Interviewer: The target is MSP1 EGF domain 1, from Hyphomicrobiales: MRRQVHKVLHLTLSVLMFTSALGCGAFAQSAKPRPANSELSRYGSDWECKRGFRRQDDSCLEVKAPDHAFLAYSTYGRGWECRYGYAEKGGQCIAVQLPANSYLDPNSEDSWRCLAGYRQSRVGCDLIQVPENAFLSENAGAKGWECERGFRATQFACVKLVLPDHAYLTTDGDEWKCDRGFEMKNRVACIAVQVPVHAVFIGETYGRQWRCNRGFELKGDGCAPIQLPTNAHLDSSGNAWECDRPYQSVGSGCVME

The starting minibinder is: MTLEQAFKQFVFYVKHGQAFFKFYEEKKKNGGDPELIEFYYKLYMINMKIALKYLEKYMELDS

Backbone model:
């Protein structure tokens, strides 16, 4: 209350002082008396039109806004803008057809966007039908939703994954894989890896989870003893042989040639 | 719902809310339509309310 009284008192004193002191004077072209419906500029001796008036030459004219308009912030021009949902046509504000669940793009007068949870169609914004055990996602493409962890997406639903014993959900949660030491059988079970005789488990997650012991070579689904020919030795892997220098491999043996 | 999925939903609605708050600020600064200014602020609040719901879910799952 006291701050408003002080502001009003200062304004009235300033107006009285300026109206009596602002003649006229030496700059008649640039210092004309201020027009009706104006007020002194905050930062100078110039003037600007009061709220509800627009500048035209050296006058402040009343803004005559049409229906569905509001007073513009700027006092230049016609002094009004159309309200949200209306577009200017012929000096009038005409209703813009907006689909339900949309809003006007603030950077365009006639473009619209869908609200969150709605997907654009040719004629408007369709509610994204989020099935049970799903959630909205911008990265879900045309569906607009993704399944929760532990569910696999179909066209219209999220189907719960049933994990067999010795399986785990992948990082994305929409598929399962067998634990280390187990392998998939018939796409529905995880069975223990059968390590053949003369092999050891190596625990790789890709390919074969066992390797033949040194001195044994892969043969079919198992490990067979390496039959070293004369003048040969096991290679660095221990799972194949190579000839002693200077012998060369010919068939299944090592010869000088 | 997983921790990651709850967080993704939180981010989804925060992004939408922040966009509307930015529109609100721009229109408020430039003296735009008062009804539009209020409309953007309402949309900001709605999206942030939903985002907080998913943040609460995230905290529940993290405990």
């Amino acid at each position: 209350m006291r701050r408003q009284v002080h502001k009003v008192l200062h304004l009235t004193l300033s107006v009285l002082m300026f109206t009596s002191a602002l003649g006229c004077g030496a700059f008649a072209q640039s210092a004309k008396p201020r027009p009706a419906n104006s007020e002194l500029s905050r930062y100078g001796s110039d003037w600007e039109c009061k709220r509800g008036f627009r500048r035209q030459d050296d006058s402040c004219l009343e803004v005559k806004a049409p229906d569905h308009a509001f007073l513009a912030y700027s006092t230049y021009g016609r002094g009004w803008e159309c309200r949200y949902g209306y577009a200017e046509k012929g000096g009038q504000c005409i209703a813009v057809q907006l689909p339900a669940n949309s809003y006007l793009d603030p950077n365009s007068e006639d473009s619209w966007r869908c609200l969150a949870g709605y997907r654009q169609s040719r004629v408007g914004c369709d509610l994204i039908q989020v099935p049970e055990n799903a959630f909205l996602s911008e990265n879900a493409g045309a569906k607009g939703w993704e399944c929760e962890r532990g569910f696999r997406a179909t066209q219209f639903a999220c189907v719960k994954l049933v994990l067999p014993d010795h399986a785990y959900l992948t990082t994305d949660g929409d598929e399962w894989k067998c634990d280390r030491g187990f392998e998939m059988k018939n796409r529905v079970a995880c069975i223990a890896v059968q390590v053949p005789v003369h092999a050891v488990f190596i625990g790789e997650t890709y390919g074969r989870q066992w390797r033949c012991n040194r001195g044994f070579e892969l043969k079919g689904d198992g490990c067979a003893p390496i039959q070293l020919p004369t003048n040969a030795h096991l290679d660095s892997s221990g799972n194949a042989w190579e000839c002693d220098r200077p012998y060369q491999s010919v068939g299944s043996g090592c010869v000088m040639e | 719902m997983t921790l990651e999925q709850a967080f993704k939903q939180f981010v989804f609605y925060v992004k939408h809310g922040q966009a509307f708050f930015k529109f609100y600020e721009e229109k408020k600064k430039n003296g735009g339509d008062p009804e539009l200014i209020e409309f953007y602020y309402k949309l900001y609040m709605i999206n942030m309310k939903i985002a907080l719901k998913y943040l609460e879910k995230y905290m529940e799952l993290d405990s």

Designer: All structures and outcomes here are computed, not measured, with each effect inferred by comparing predicted interfaces.

Interviewer: What does L36M do, in the binder's second helix?

Designer: Predicted binding is stronger, so this becomes the current lead. Methionine rests against the target's Y84, as leucine does, but the pose shifts and the binder's Y40 gains contact with the target's Y103. The longer, more flexible side chain may let the helix settle closer to these rings.

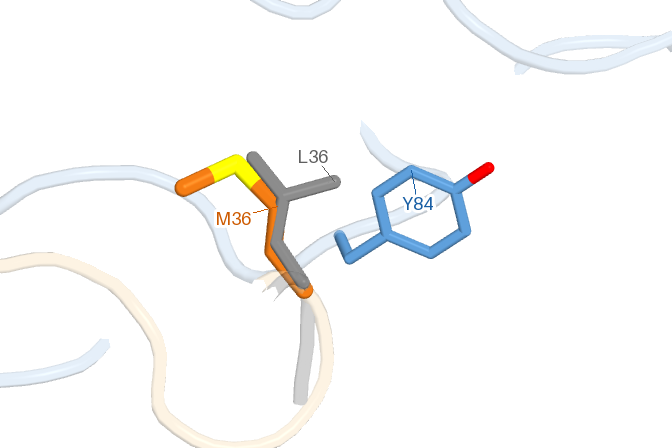
L36M beside the target's Y84, with the old binder laid onto the new pose, the old side chain gray, the new one orange and target residues blue. The close-ups each come from a single predicted structure, whose polar contacts are dashed; the description keeps to bonds found in a majority of the models.

Interviewer: And V14I, in the first helix?

Designer: Predicted affinity is about the same, and the current lead stays. Valine touches the target's T12, while the slightly larger isoleucine also reaches its V8, to no evident benefit.

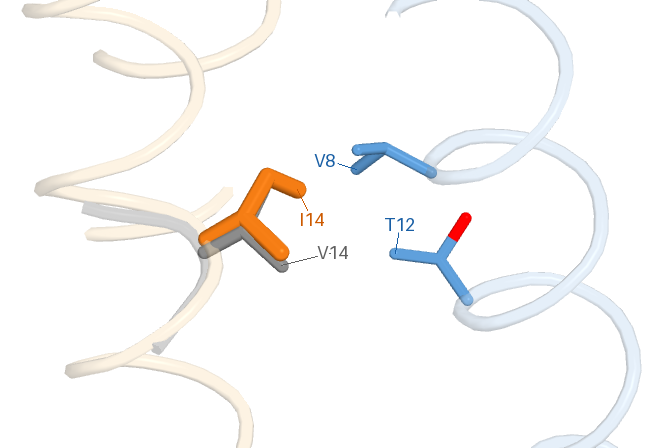
V14I with the target's V8 and T12.

Interviewer: What about F10A, a turn earlier?

Designer: Computed binding holds level, so the change is not kept. Alanine gives up the ring's contact with the target's V8, and the binder's E4 stops resting against the target's R149. Neither contact appears essential.

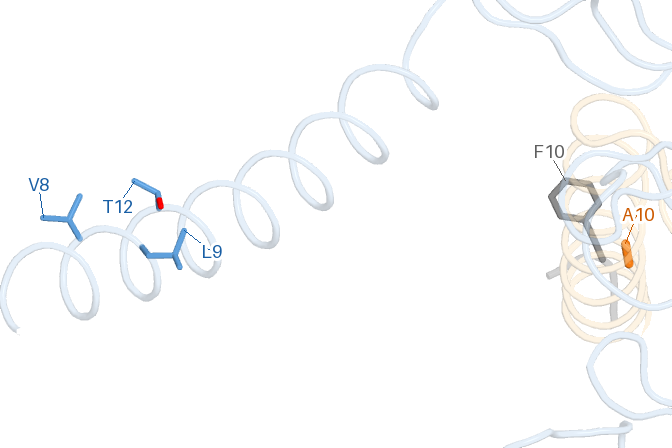
F10A with the target's V8, L9 and T12.

Interviewer: How does F12L fare, in the same helix?

Designer: It brings a large predicted loss and is dropped. Phenylalanine lies across the target's A116, L136, S137 and E138, whereas with leucine the binder cannot be placed reliably. Both are hydrophobic, so this patch probably needs the ring's breadth and flat shape.

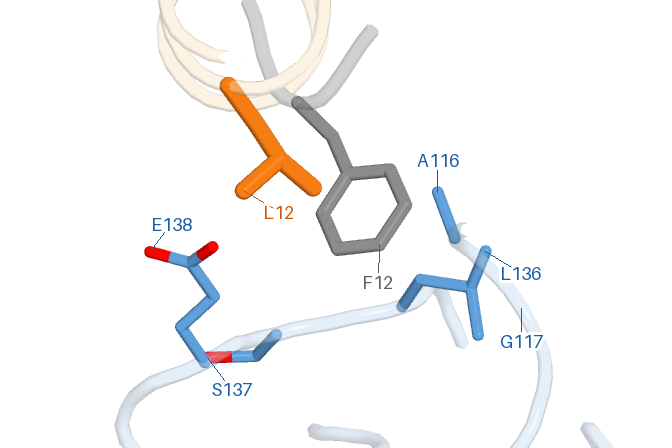
F12L with the target's A116, G117, L136, S137 and E138.

Interviewer: What happens with Y40R, in the second helix?

Designer: Predicted binding is far weaker, and we keep the current lead. Tyrosine sits against the target's Y103 and P106 and hydrogen-bonds to the backbone of its L104. Arginine leaves the pose uncertain. A flexible, charged side chain is likely a poor substitute for a ring on this largely nonpolar surface.

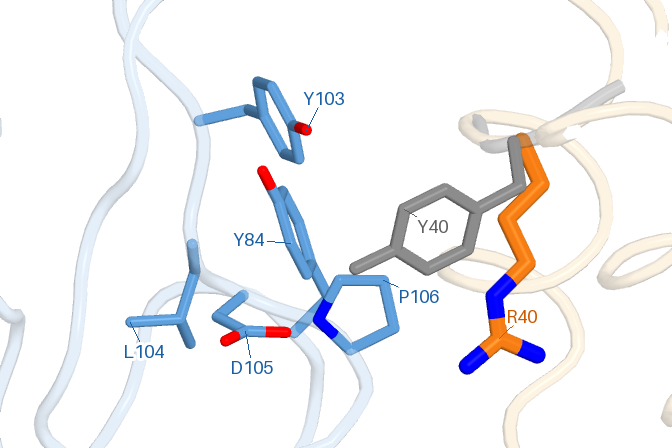
Y40R with the target's Y84, Y103, L104, D105 and P106.

Interviewer: And Q9N+L55V, one change in each helix?

Designer: The pair comes out far behind in the prediction and is discarded. In the current lead, the binder's Q9 touches the target's F135 and L136 and hydrogen-bonds to the L136 backbone, while the binder's L55 meets the target's L9. The variant has no dependable pose. Asparagine may be too short to make that bond, but valine is also shorter than leucine, and this step cannot separate them.

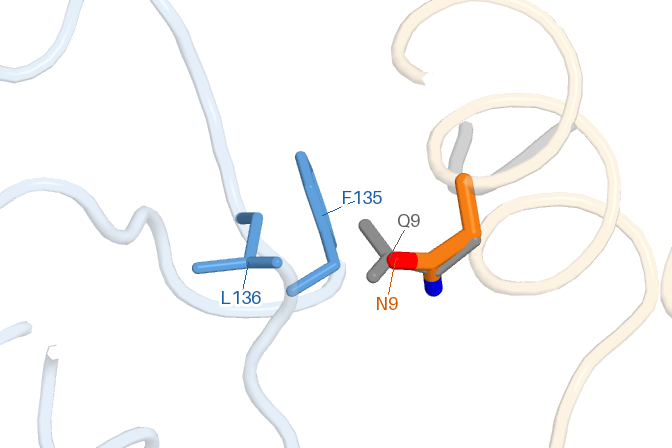
Q9N near the target's F135 and L136, with the variant laid onto the earlier design's pose.

Interviewer: What does E4I do, early in the first helix?

Designer: Computed binding goes down, so glutamate stays. It touches the target's M1, E148 and R149 and hydrogen-bonds to the R149 backbone. Isoleucine makes no lasting contact, the pose shifts, and the binder's T2 and Q5 lose interactions with the target's E148. Removing a negative charge near E148 might seem helpful, but the lost polar contacts apparently matter more.

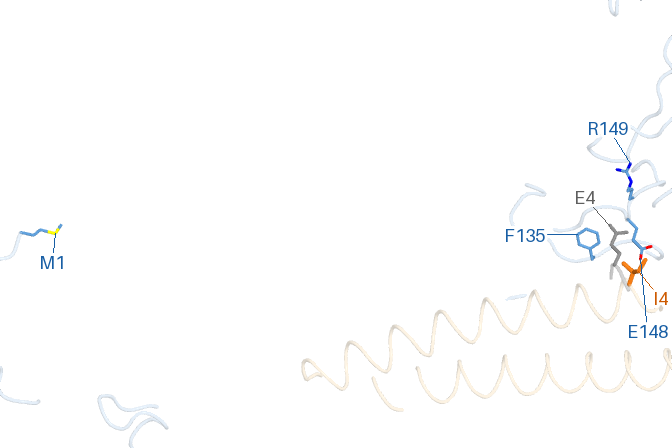
E4I with the target's M1, F135, E148 and R149.

Interviewer: And next door, Q5K?

Designer: That gives a predicted gain and becomes the current lead. Glutamine hydrogen-bonds to the target's A134 backbone and E148; lysine keeps only the A134 bond. A positive charge may suit the acidic surroundings, but no salt bridge appears, and the contacts alone don't explain the gain.

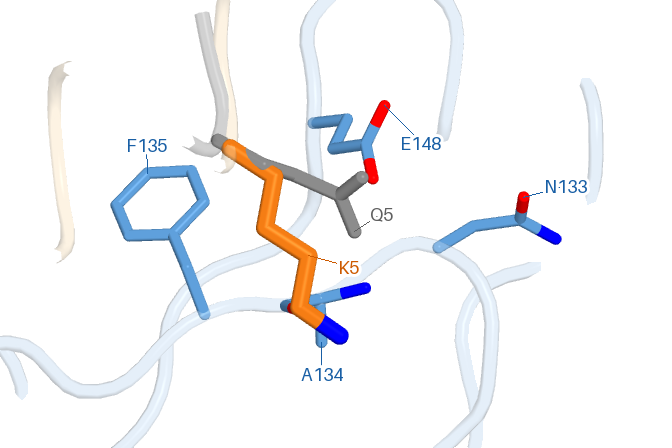
Q5K with the target's N133, A134, F135 and E148.

Interviewer: How about E56K, late in the second helix?

Designer: Predicted affinity is essentially unchanged, and it is not carried forward. Neither side chain holds a contact with the target, which may be why reversing the charge matters little. The binder's F10 picks up a contact with the target's V5, without evident benefit.

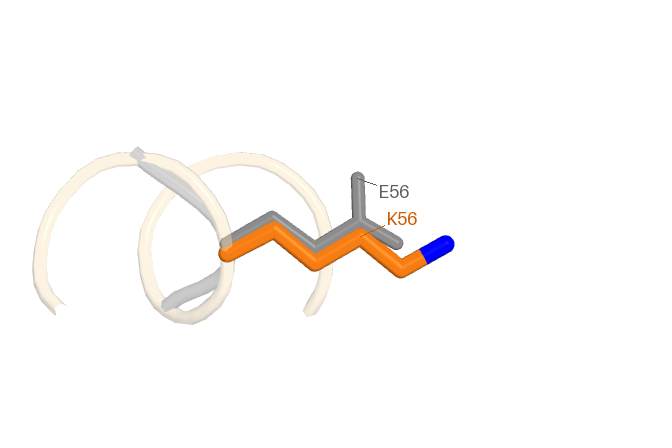
E56K, with the old binder laid onto the new pose and no target residue close enough to draw.

Interviewer: What comes of A19K+Y40F, one in each helix?

Designer: Predicted affinity is higher, and both changes join the current lead. Alanine has no stable target contact, whereas lysine reaches far enough to hydrogen-bond to the target's Y103. Phenylalanine loses tyrosine's bond to the target's L104 backbone, but keeps Y103 and P106 and adds Y84, so the hydroxyl looks dispensable. The binder's K27 also gains a hydrogen bond to the target's N107, and its M36 reaches the target's P106. Neither change can take the credit alone.

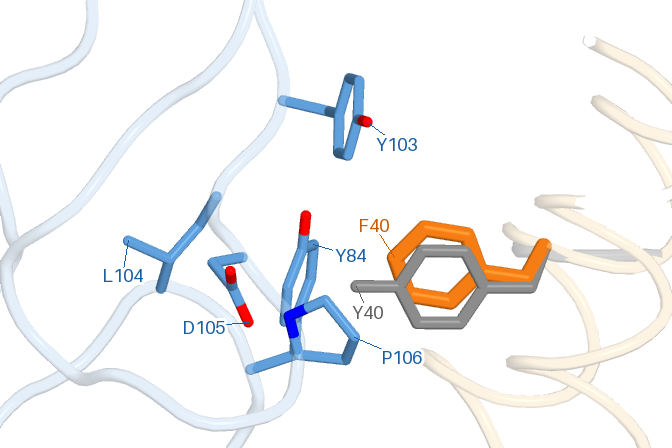
Y40F with the target's Y84, Y103, L104, D105 and P106.

Interviewer: And E35K+F39M, both in the second helix?

Designer: Computed binding goes down sharply, so neither is kept. Lysine loses glutamate's salt bridge to the target's R83. Phenylalanine at 39 lies against the target's Y84 and Y103, while methionine meets its L115 instead, in a different pose. Losing the ring, putting a positive charge near arginine, or both could be responsible.

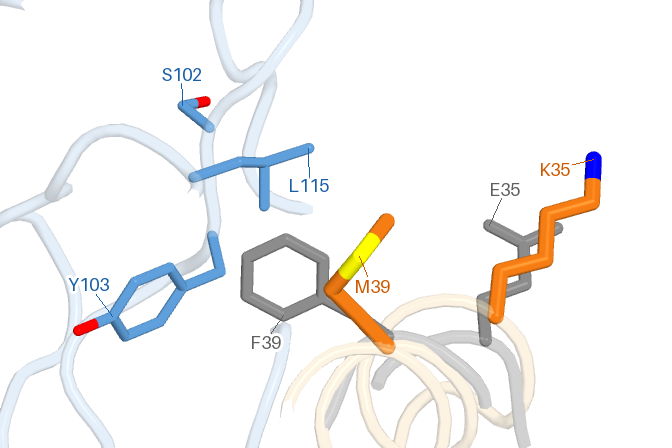
E35K+F39M with the target's S102, Y103 and L115, the old binder laid onto the new pose.

Interviewer: What about K27Y+F40L, across the two helices?

Designer: Predicted binding is weaker, and the current lead stands. Tyrosine at 27 preserves lysine's contact and backbone hydrogen bond with the target's P106, but loses the bond to its N107. Leucine at 40 only grazes P106, where phenylalanine spans the target's Y84, Y103 and P106. That fits a preference for a ring at 40, though the change at 27 may contribute.

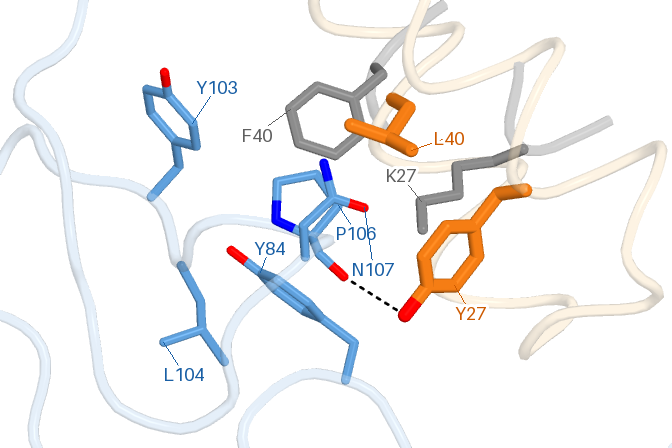
K27Y+F40L with the target's Y84, Y103, L104, P106 and N107.

Interviewer: How does F23M do, in the first helix?

Designer: It comes out level in the prediction and is not adopted. Methionine keeps phenylalanine's contact with the target's P106 and adds its Y103. Meanwhile, the binder's Y13 loses the target's L136, and K19 loses its bond to Y103. These effects may offset one another.

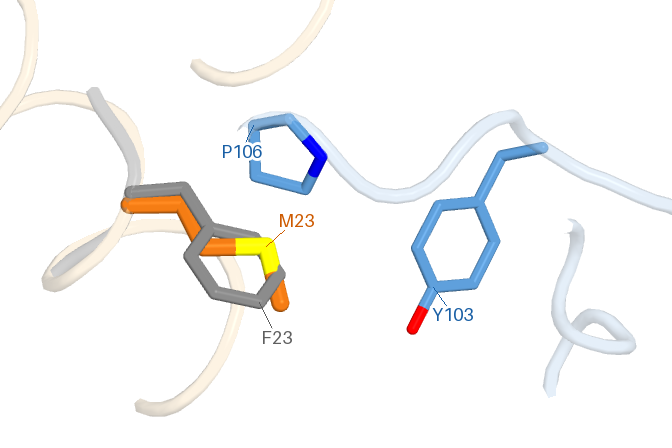
F23M with the target's Y103 and P106.

Interviewer: And F23I, at the same position?

Designer: There is no clear predicted gain or loss, so phenylalanine stays. Isoleucine also rests on the target's P106, suggesting that several hydrophobic shapes will do. The binder's K19 again loses its bond to the target's Y103, so that bond may be worth little.

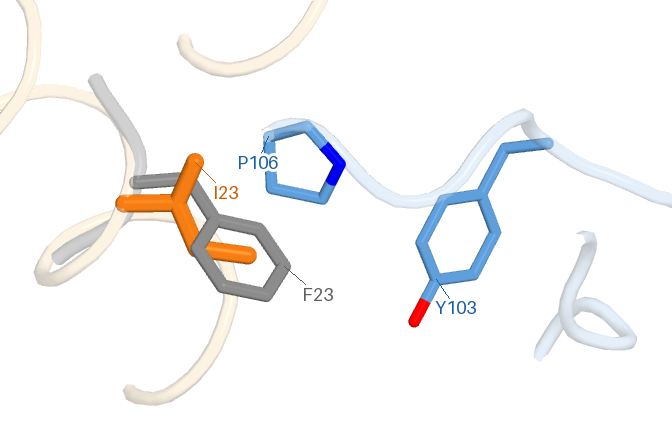
F23I with the target's Y103 and P106.

Interviewer: What does E35H do, near the start of the second helix?

Designer: Predicted affinity hardly moves, and we retain the current lead. Histidine loses the salt bridge to the target's R83 and makes no lasting contact in its place. The bridge therefore seems optional. That points toward F39M in the E35K+F39M loss, although lysine could repel R83 in a way that mostly neutral histidine does not.

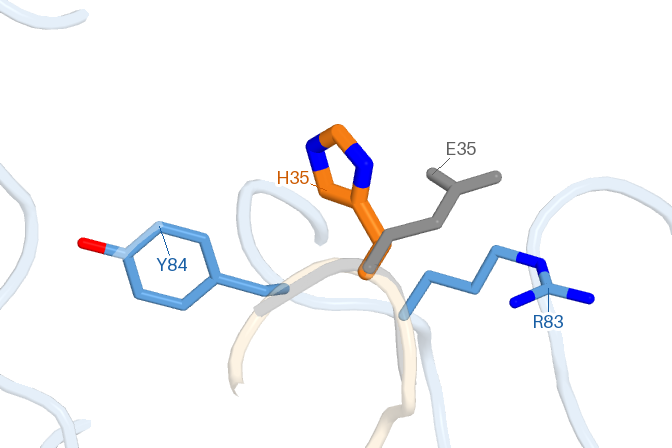
E35H with the target's R83 and Y84.

Interviewer: And its neighbor, P34L?

Designer: Computed binding stays about where it is, and the change is left out. Neither proline nor leucine engages the target consistently, so the larger hydrophobic side chain seems to add nothing.

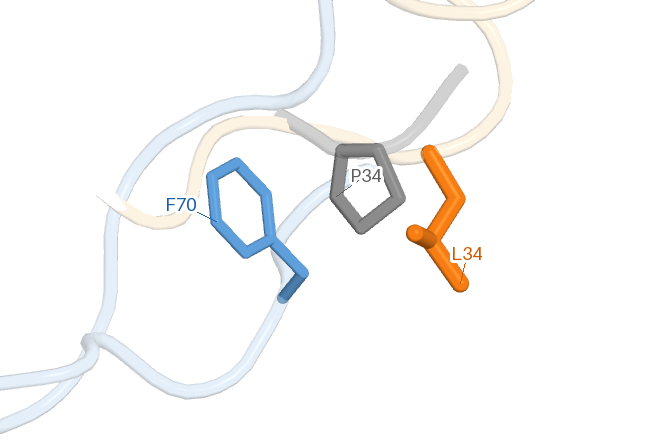
P34L with the target's F70.

Interviewer: Which design is best overall?

Designer: The one carrying Q5K+A19K+L36M+Y40F. Its predicted binding is far stronger than the start's, with a confidently modelled interface. Its sequence is: MTLEKAFKQFVFYVKHGQKFFKFYEEKKKNGGDPEMIEFFYKLYMINMKIALKYLEKYMELDS

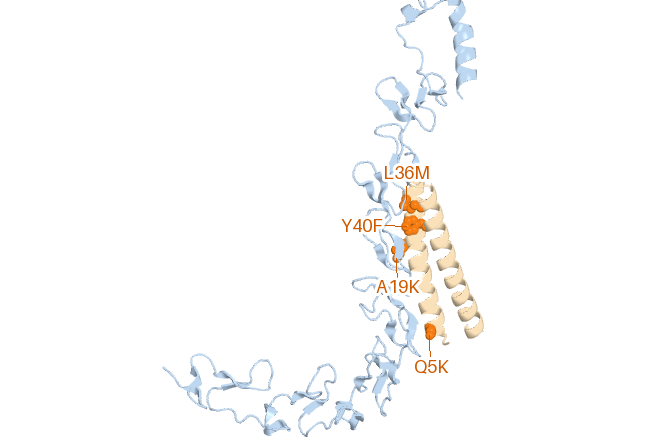
The whole final complex, with the target pale blue, the binder pale orange and side chains that differ from the start as orange spheres.

Interviewer: So what does this target want from a binder?

Designer: The predictions favor aromatic rings on two patches. The binder's F12 covers the target's L136 to E138, while its F39 and F40 meet the target's Y84 and Y103, with F40 also reaching P106. Methionine is favored beside them at binder position 36.

Around these, the predictions favor glutamate at binder position 4 for the target's R149 backbone, and lysine at 5 for its A134 backbone. The binder's Q9, K19 and K27 supply further hydrogen bonds, though support for these, and for F39 and F40, comes from paired changes. Binder position 23 accepts various hydrophobic side chains, and 10, 14, 34 and 56 tolerate the changes tried, as 35 does histidine.

Avoid leucine at binder position 12, arginine at 40 and isoleucine at 4, and be wary of combinations that shorten the side chains at 9 and 55 or remove the ring at 39 or 40.